Reshaping an antibody interface on a HEAT repeat protein

How can an antibody grip a surface where acidic side chains, hydrophobic patches and exposed backbone lie side by side? Carboxylates need hydrogen bond donors or positive charges, nonpolar groups need close packing, and backbone can be reached only by a side chain of suitable length. This is the problem posed by a site on a HEAT repeat domain-containing protein from Chloroflexota.

Target sequence: MMTDNVNKLEYLLKQLNHVITSMRYSAARALGEYGDPAAIEPLLQTLKNDPVPAVRDAARIALLELGVDPTFAD

Starting antibody Fv: VH: QVQLQQSGPGLVKPSQTLSLTCAISGDSVSNIYFSWNWIRQSPSRGLEWLGRIYYRSRWNNDYALSVKSRITINPDTSKNQFSLQLNSVTPEDTAVYYCARGSSSSSSYFHIWGQGTLVTVSS VL: DIQMTQSPSSLSASVGDRVTITCRASQTVSDDLAWYQQKPGKAPKLLIYAVDKLKSGVPSRFSGSGSGTDFTLTISSLQPEDFATYYCQQSSTPTTFGQGTKVEIK

Modelled complex:
């Protein structure tokens, strides 16, 4: 479990840029569950730019979980 | 944690204006990714979406055809709130009114709801 | 406007039963169909979005399916906390809801 809410958000946002694919995947999904709108812009960047399709799909699902249209920037 | 807190009177006389306010915490009414919606529920009409506002380049609104001539939804960015005004009410406007956050796209799910306010329109 | 008609309007069921609720749209809707659960005195709670995606924290016994005009919510094994009213929603503007399905204890 993360230490507190501020540390948890910052930790997950950092992990969204991790070199290991499974860490980015898990971070994207956890950000969607966490529900803080500060994750929206980072998740949109992951959706657009991550080289791995599974991570992009995790970002898409996380955005939907946050209530955001993943095609917003299209 | 994003929360919606409703306020406003629960009793309104026929022909008057129903006015409600929804206060937002943990998010901004100006957040370009979301829309701010009013939905009401009555035994006779069920759940009925009334309208929304959202900011995308400018403030935008969409209103349900059934109430379009009587409804206004406004933001208040300084108080981080949005409001509902429904003019010329009749007893058929008696319902529980909810505010809700949705997406600012053309289609929207309502993942965060206010607590609901029963408004009775009675002579 | 797109009208959403749910079937049945109400049903009685026992704990452990498989429950199926259908929602029919008056015209083809996008894949942005949602399902809500509502208990007395509470706001509706989002269960399923985008036809078949479970909202975080919703038990896996809930599932959604369908396309076009016909959509289904299934509860694979009804639990005591599942006795509630369920609504479908098509999310195109102007968004509309089904009339609700009340699931009652038998």
């Amino acid at each position: 479990m993360m230490t507190d809410n501020v540390n948890k958000l910052e930790y997950l946002l950092k992990q969204l840029n991790h070199v290991i694919t499974s860490m980015r995947y898990s971070a994207a999904r956890a950000l969607g569950e966490y529900g803080d709108p500060a994750a929206i812009e980072p998740l949109l960047q992951t959706l657009k730019n991550d080289p791995v399709p599974a991570v992009r799909d995790a970002a898409r699902i996380a955005l939907l979980e946050l209530g955001v249209d993943p095609t917003f920037a299209d | 944690q994003v929360q919606l807190q409703q306020s406003g009177p629960g009793l309104v006389k026929p022909s008057q204006t129903l006015s409600l306010t929804c206060a937002i915490s943990g998010d901004s009414v100006s957040n370009i990714y979301f829309s701010w919606n009013w939905i009401r529920q009555s035994p006779s009409r069920g759940l009925e979406w009334l309208g929304r506002i959202y900011y995308r380049s400018r403030w935008n609104n969409d209103y349900a055809l059934s109430v379009k001539s009587r409804i206004t939804i406004n933001p208040d960015t300084s108080k981080n709130q949005f409001s509902l005004q429904l003019n010329s009410v009749t007893p058929e406007d008696t319902a529980v009114y909810y505010c809700a956050r949705g997406s600012s796209s053309s289609s929207s799910y309502f993942h965060i709801w206010g607590q609901g306010t029963l408004v009775t329109v009675s002579s | 406007d797109i009208q959403m008609t749910q079937s049945p309007s109400s049903l009685s069921a026992s704990v452990g039963d498989r429950v199926t609720i259908t929602c029919r749209a008056s015209q083809t809707v996008s894949d942005d169909l949602a399902w809500y659960q509502q208990k007395p005195g509470k706001a509706p709670k989002l269960l399923i979005y985008a036809v078949d995606k479970l909202k975080s924290g919703v038990p896996s016994r809930f599932s959604g399916s369908g396309s076009g005009t016909d959509f289904t919510l299934t509860i694979s094994s009804l639990q005591p906390e599942d006795f509630a009213t369920y609504y479908c929603q098509q999310s195109s503007t102007p968004t509309t809801f089904g009339q609700g399905t009340k699931v009652e204890i038998k």

Nothing here is measured in a lab: every structure and every outcome is a computed prediction. Antibody residues carry H: for the heavy chain or L: for the light chain, and are numbered sequentially along each chain rather than by an antibody scheme. Residues without a prefix belong to the target.

The site includes Pro37, Ile40, Glu41 and Leu44 in one helical stretch, Leu64, Glu65 and Leu66 in another, the following loop of Gly67, Val68 and Asp69, and then Phe72. Each trial makes one or more replacements in the template, the best design so far, and is compared with it. The starting Fv is the first template.

Trial 1. L:K55R replaces a CDR-L2 lysine that forms a salt bridge with Glu65 and a hydrogen bond to its backbone. The variant scores far below the template, and the model cannot place it on the target with confidence. Arginine keeps the positive charge, so the likely difficulty is shape: its broad, flat guanidinium group may not fit where the compact lysine amine serves both side chain and backbone.

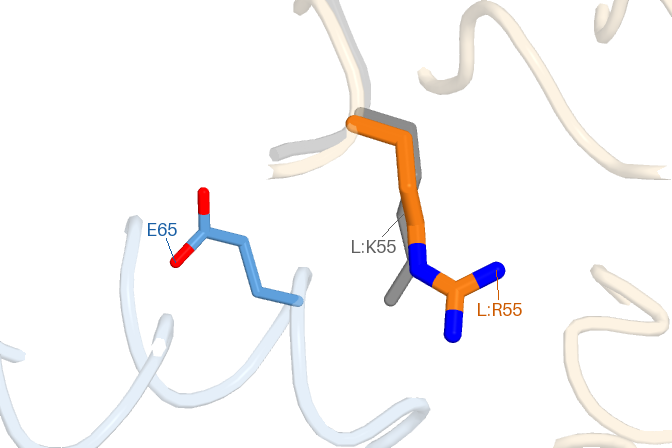
L:K55R beside Glu65, with the old side chain in gray, the new one in orange and the target in blue. Only one of the repeated predictions is pictured each time, with dashes for its possible hydrogen bonds; the text counts only contacts that most of the models share.

Trial 2. L:S56M alters the next residue, a serine that rests against Glu65 and hydrogen bonds to it through its own backbone. The predicted effect is negative, and no reliable binding arrangement emerges. Methionine could in principle keep that backbone bond, but its long nonpolar side chain may suit these acidic surroundings poorly.

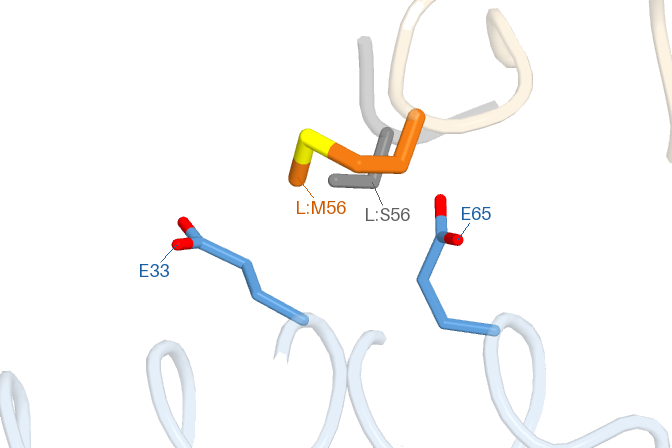
L:S56M with Glu33 and Glu65 of the target.

Trial 3. H:S103N acts on a CDR-H3 serine that only grazes Gly67 and Asp69. The variant comes out behind in the prediction, with its placement uncertain. Such light contacts do not explain the loss, though a larger side chain might have trouble fitting so near the target's loop.

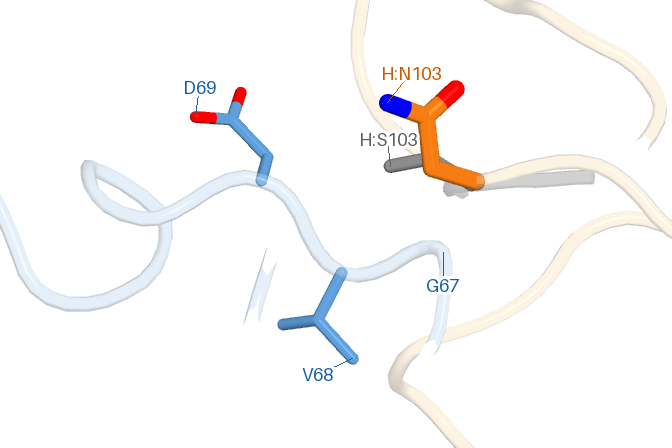
H:S103N next to Gly67, Val68 and Asp69.

Trial 4. H:S103P puts proline in place of the same serine at the edge of Gly67 and Asp69. The modelled interface deteriorates, again without a dependable structure. Proline restricts the backbone and removes both the amide hydrogen and the hydroxyl. Together with the asparagine result, this suggests that the position needs a small, adaptable residue.

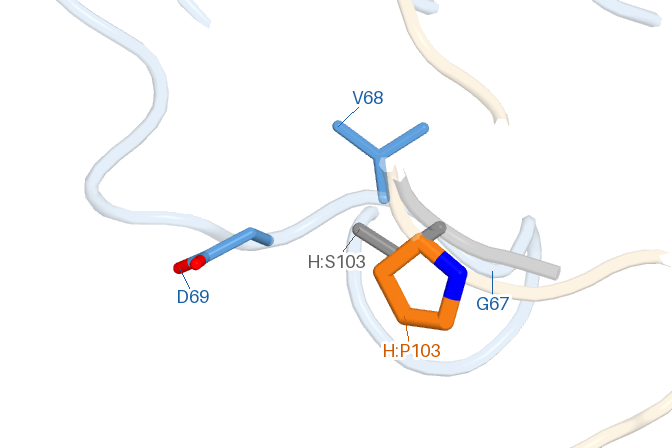
H:S103P next to Gly67, Val68 and Asp69.

Trial 5. L:S56P returns to the serine whose backbone bonds to Glu65. It scores far below the template, and the model settles on no convincing complex. Proline has no amide hydrogen to offer a carboxylate and may also distort CDR-L2, which could explain why it costs more than methionine.

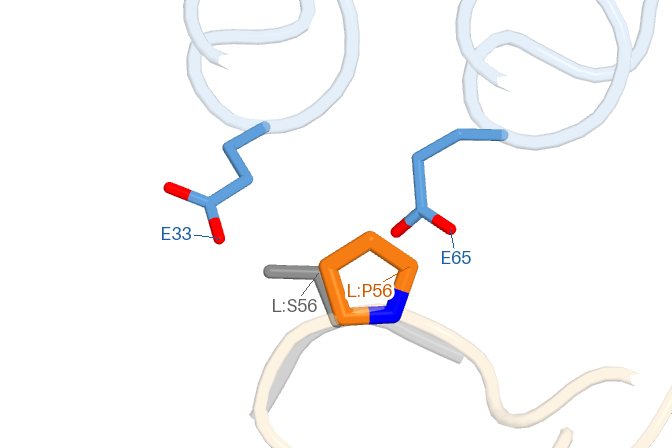
L:S56P laid onto the template's pose, with Glu33 and Glu65.

Trial 6. H:R56K+H:Y109F changes a CDR-H2 arginine that lies against Phe72 and a CDR-H3 tyrosine with no consistent target contact. The pair comes out ahead in the prediction and becomes the template. H:Lys56 still lies against Phe72, while H:Phe109 now brushes Leu64. Losing the hydroxyl may make the ring a better neighbor for leucine, but neither replacement is tested alone, so the gain cannot be assigned to either.

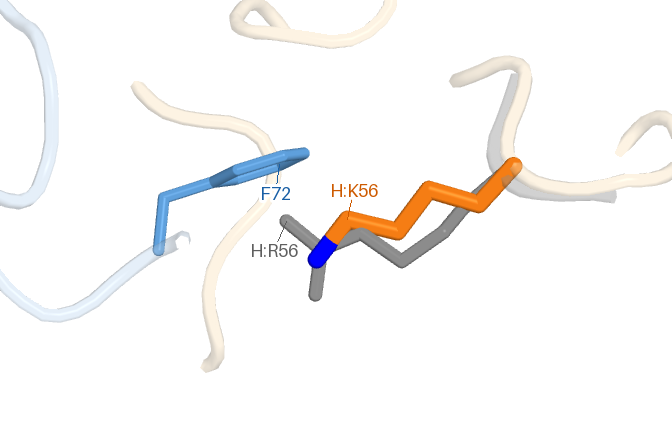
H:R56K, one replacement of the pair, beside Phe72.

Trial 7. H:D27A trims a CDR-H1 aspartate that sits against Pro37. The predicted effect is strongly negative. The antibody adopts a different pose, in which H:Ala27 makes only a glancing contact with Glu10, outside the original site. Aspartate may help hold CDR-H1 in shape, although its modest contact with Pro37 does not by itself account for so large a change.

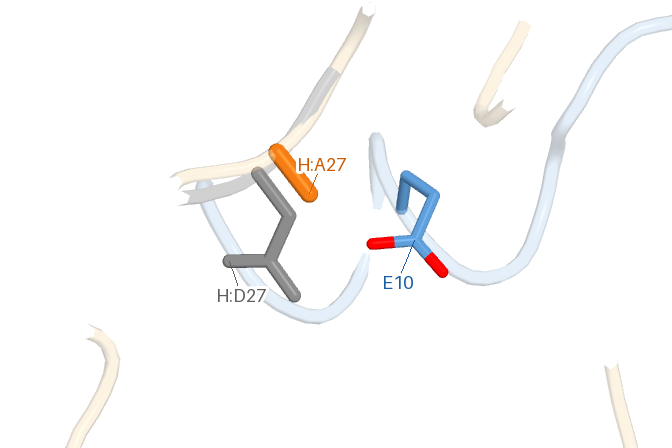
H:D27A near Glu10, with the template antibody laid onto the variant's pose.

Trial 8. H:S103Q+L:S56R enlarges two serines. The first skims Gly67 and Asp69, and the second, in the current template, touches Glu33 while keeping its backbone bond to Glu65. The variant falls far behind in the prediction and cannot be positioned reliably. Arginine might seem a natural partner for two glutamates, but the result fits the earlier hints that both positions prefer a small residue. The share of each replacement is unknown.

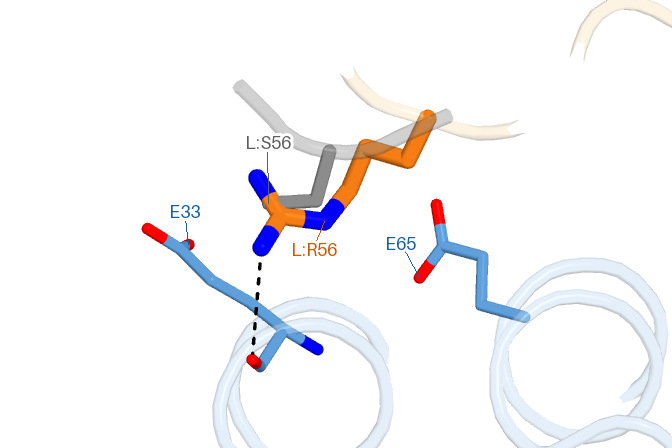
L:S56R, one replacement of the pair, with Glu33 and Glu65.

Trial 9. H:Y33I replaces the CDR-H1 tyrosine that nestles among Ile40, Glu41, Leu44, Val68 and Phe72 and hydrogen bonds to Glu41. The modelled interface deteriorates sharply, leaving no trustworthy pose. Isoleucine is hydrophobic too, but it is shorter and has no hydroxyl, so it probably can neither span this patch nor satisfy the glutamate at its edge.

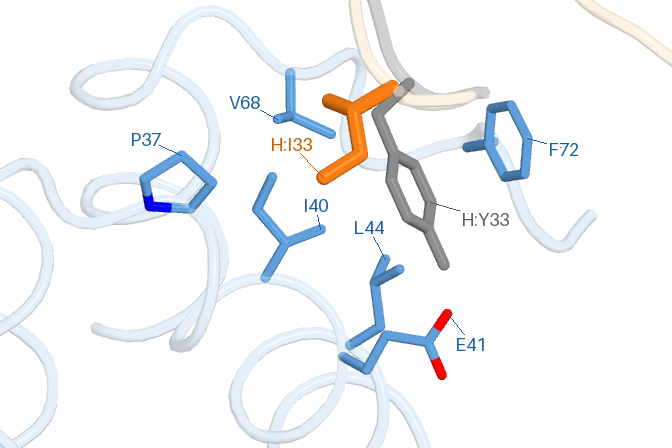
H:Y33I laid onto the template's pose, among Pro37, Ile40, Glu41, Leu44, Val68 and Phe72.

Trial 10. H:H111N exchanges a CDR-H3 histidine that leans on Gly67. The variant scores above the template and takes its place. H:Asn111 hydrogen bonds to the backbone of Glu65 and Leu66. Carbonyls at the end of a helix often lack partners, and a short amide side chain appears better placed to reach them than the histidine ring.

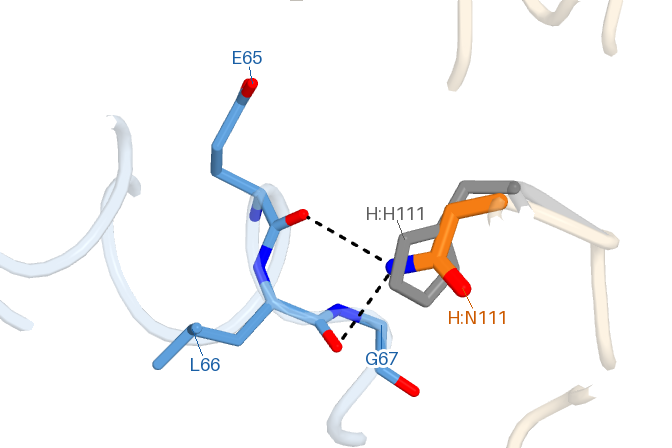
H:H111N with Glu65, Leu66 and Gly67.

Trial 11. L:Y49H changes a framework tyrosine that contacts Leu64 and Glu65 and hydrogen bonds to the latter. The predicted effect is large and negative. H:Phe109 now presses on Leu64 and L:His49 still touches it, but the histidine loses both interactions with Glu65, and L:Lys55 no longer packs against that glutamate. The smaller ring probably cannot reach as far as the tyrosine hydroxyl, and extra contact with Leu64 does not appear to compensate.

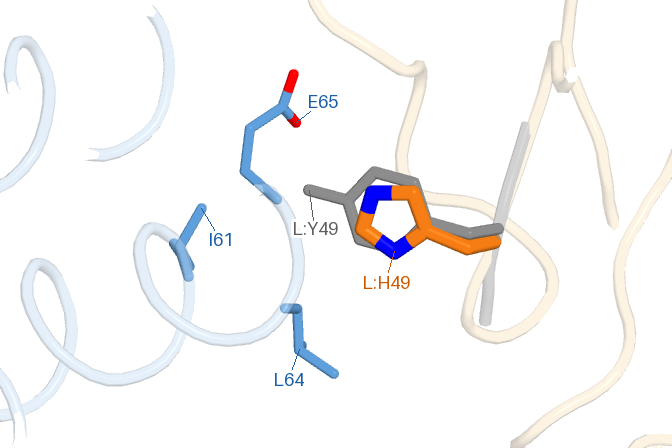
L:Y49H with Ile61, Leu64 and Glu65.

Trial 12. H:S105F+L:V51L replaces a CDR-H3 serine that touches and hydrogen bonds to Asp69, along with a CDR-L2 valine that has no lasting target contact. The pair scores far below the template. H:Phe105 lies against Asp69 without the hydrogen bond, and L:Leu51 remains out of steady contact. Trading a hydroxyl for a nonpolar ring beside a carboxylate is the more evident problem, but an indirect effect of the leucine cannot be excluded.

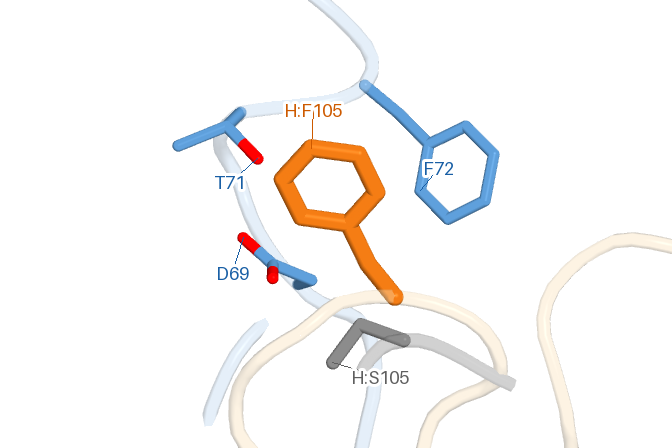
H:S105F, one replacement of the pair, with Asp69, Thr71 and Phe72.

Trial 13. H:Y33I+H:F34Y alters adjacent CDR-H1 rings: the tyrosine that bonds to Glu41 and covers the hydrophobic patch, and a phenylalanine resting on Ile40, Gly67 and Val68. The variant comes out far behind in the prediction, with no well-defined complex. H:Y33I is already very costly alone, so this shows only that a tyrosine next door does not rescue it.

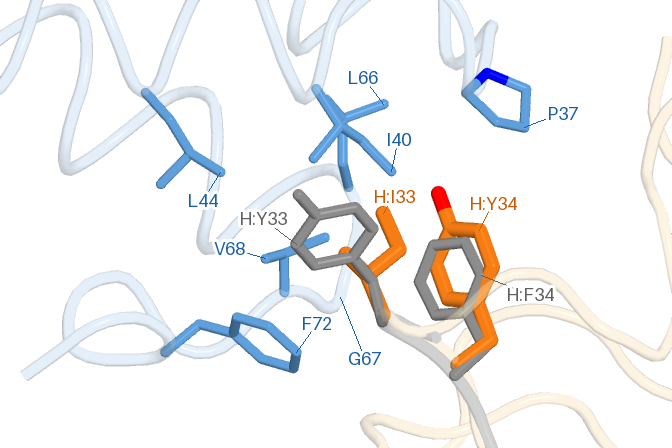
H:Y33I+H:F34Y laid onto the template's pose, with Pro37, Ile40, Leu44, Leu66, Gly67, Val68 and Phe72.

Trial 14. H:F34I changes only the phenylalanine on Ile40, Gly67 and Val68. The modelled interface improves, and this variant becomes the template. H:Ile34 merely brushes Leu66, Gly67 and Val68, but H:Ser103 now forms a backbone-to-backbone hydrogen bond with Gly67, packs against Val68 and bonds to the backbone of Asp69. In exchange, H:Ile32 leaves Phe72, H:Asn111 gives up its bond to Leu66, and L:Lys55 loses its packing on Glu65 while keeping the salt bridge. Removing the ring seems to let CDR-H3 settle against the target's loop, so the benefit probably arises away from the replaced residue.

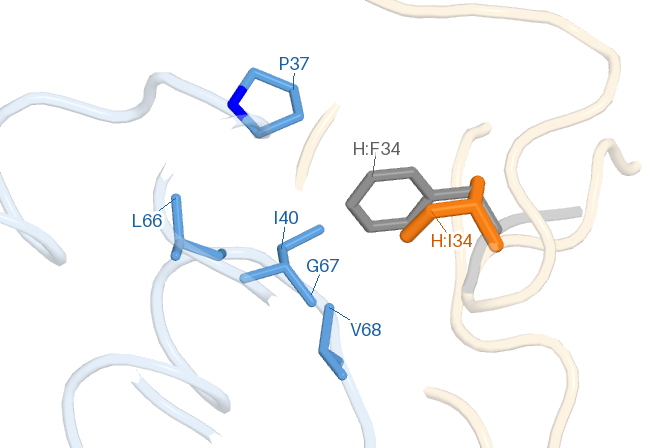
H:F34I with Pro37, Ile40, Leu66, Gly67 and Val68.

Trial 15. L:L54Y replaces a CDR-L2 leucine in marginal contact with Glu65. The predicted effect is about neutral, and the template is kept. L:Tyr54 is just as peripheral. H:Ser103 gains packing on Asp69, while L:Tyr49 loses its hydrogen bond and packing with Glu65 and L:Lys55 loses its salt bridge. These contacts do not explain the even outcome, a reminder that a single modelled bond is an imperfect guide.

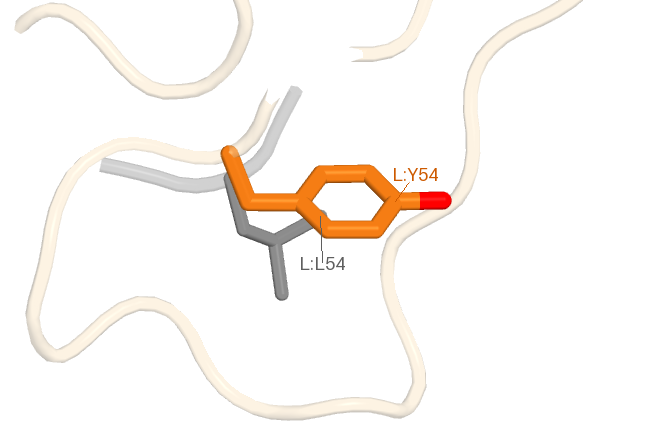
L:L54Y, with no target residue close enough to be drawn.

Trial 16. H:S105G removes the serine side chain that hydrogen bonds to Asp69 and, in this template, packs against both Asp69 and Phe72. The variant scores below the template, which stays in place. H:Gly105 hardly reaches either residue. Glycine, like phenylalanine earlier, loses the bond to Asp69, which suggests that the hydroxyl matters and small size alone is not enough.

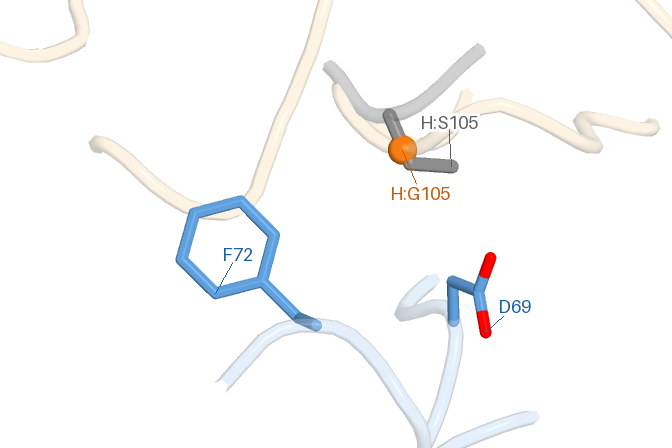
H:S105G with Asp69 and Phe72.

The best design overall is the template from trial 14, carrying H:R56K+H:Y109F+H:H111N+H:F34I with the light chain unchanged. It scores far above the starting Fv, and its interface is predicted with confidence.

Final antibody Fv: VH: QVQLQQSGPGLVKPSQTLSLTCAISGDSVSNIYISWNWIRQSPSRGLEWLGRIYYKSRWNNDYALSVKSRITINPDTSKNQFSLQLNSVTPEDTAVYYCARGSSSSSSFFNIWGQGTLVTVSS VL: DIQMTQSPSSLSASVGDRVTITCRASQTVSDDLAWYQQKPGKAPKLLIYAVDKLKSGVPSRFSGSGSGTDFTLTISSLQPEDFATYYCQQSSTPTTFGQGTKVEIK

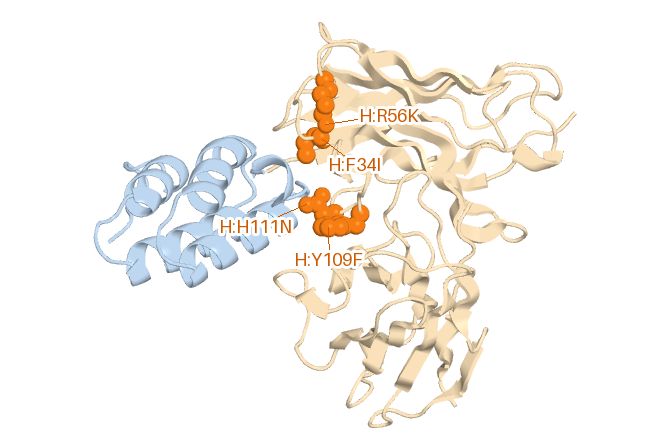
The whole final complex, with the target in pale blue, the antibody in pale orange and side chains that differ from the start as orange spheres.

What does this target want from a binder? The predictions favor an aromatic ring with a hydroxyl, H:Tyr33, to cover Ile40, Leu44, Val68 and Phe72 while bonding to Glu41. Around Glu65 they favor well-placed donors: the hydroxyl of L:Tyr49, the amine of L:Lys55, the backbone of a small L:Ser56, and the amide of H:Asn111, which reaches the target's backbone just as H:Arg101 does at Leu66. The loop from Gly67 to Asp69 is best met by small polar residues, H:Ser103 and H:Ser105, with the compact H:Ile34 apparently leaving them room. At the rim, H:Asp27 is worth keeping beside Pro37, while H:Lys56 on Phe72 and H:Phe109 on Leu64 are supported only as a pair.

The predictions weigh against bulk or proline at H:Ser103 and L:Ser56, against shortening H:Tyr33 or L:Tyr49, and against removing the hydroxyl that faces Asp69. Even a charge-preserving replacement of L:Lys55 is disfavored, so on this acidic surface the reach and shape of a side chain appear to matter as much as its charge.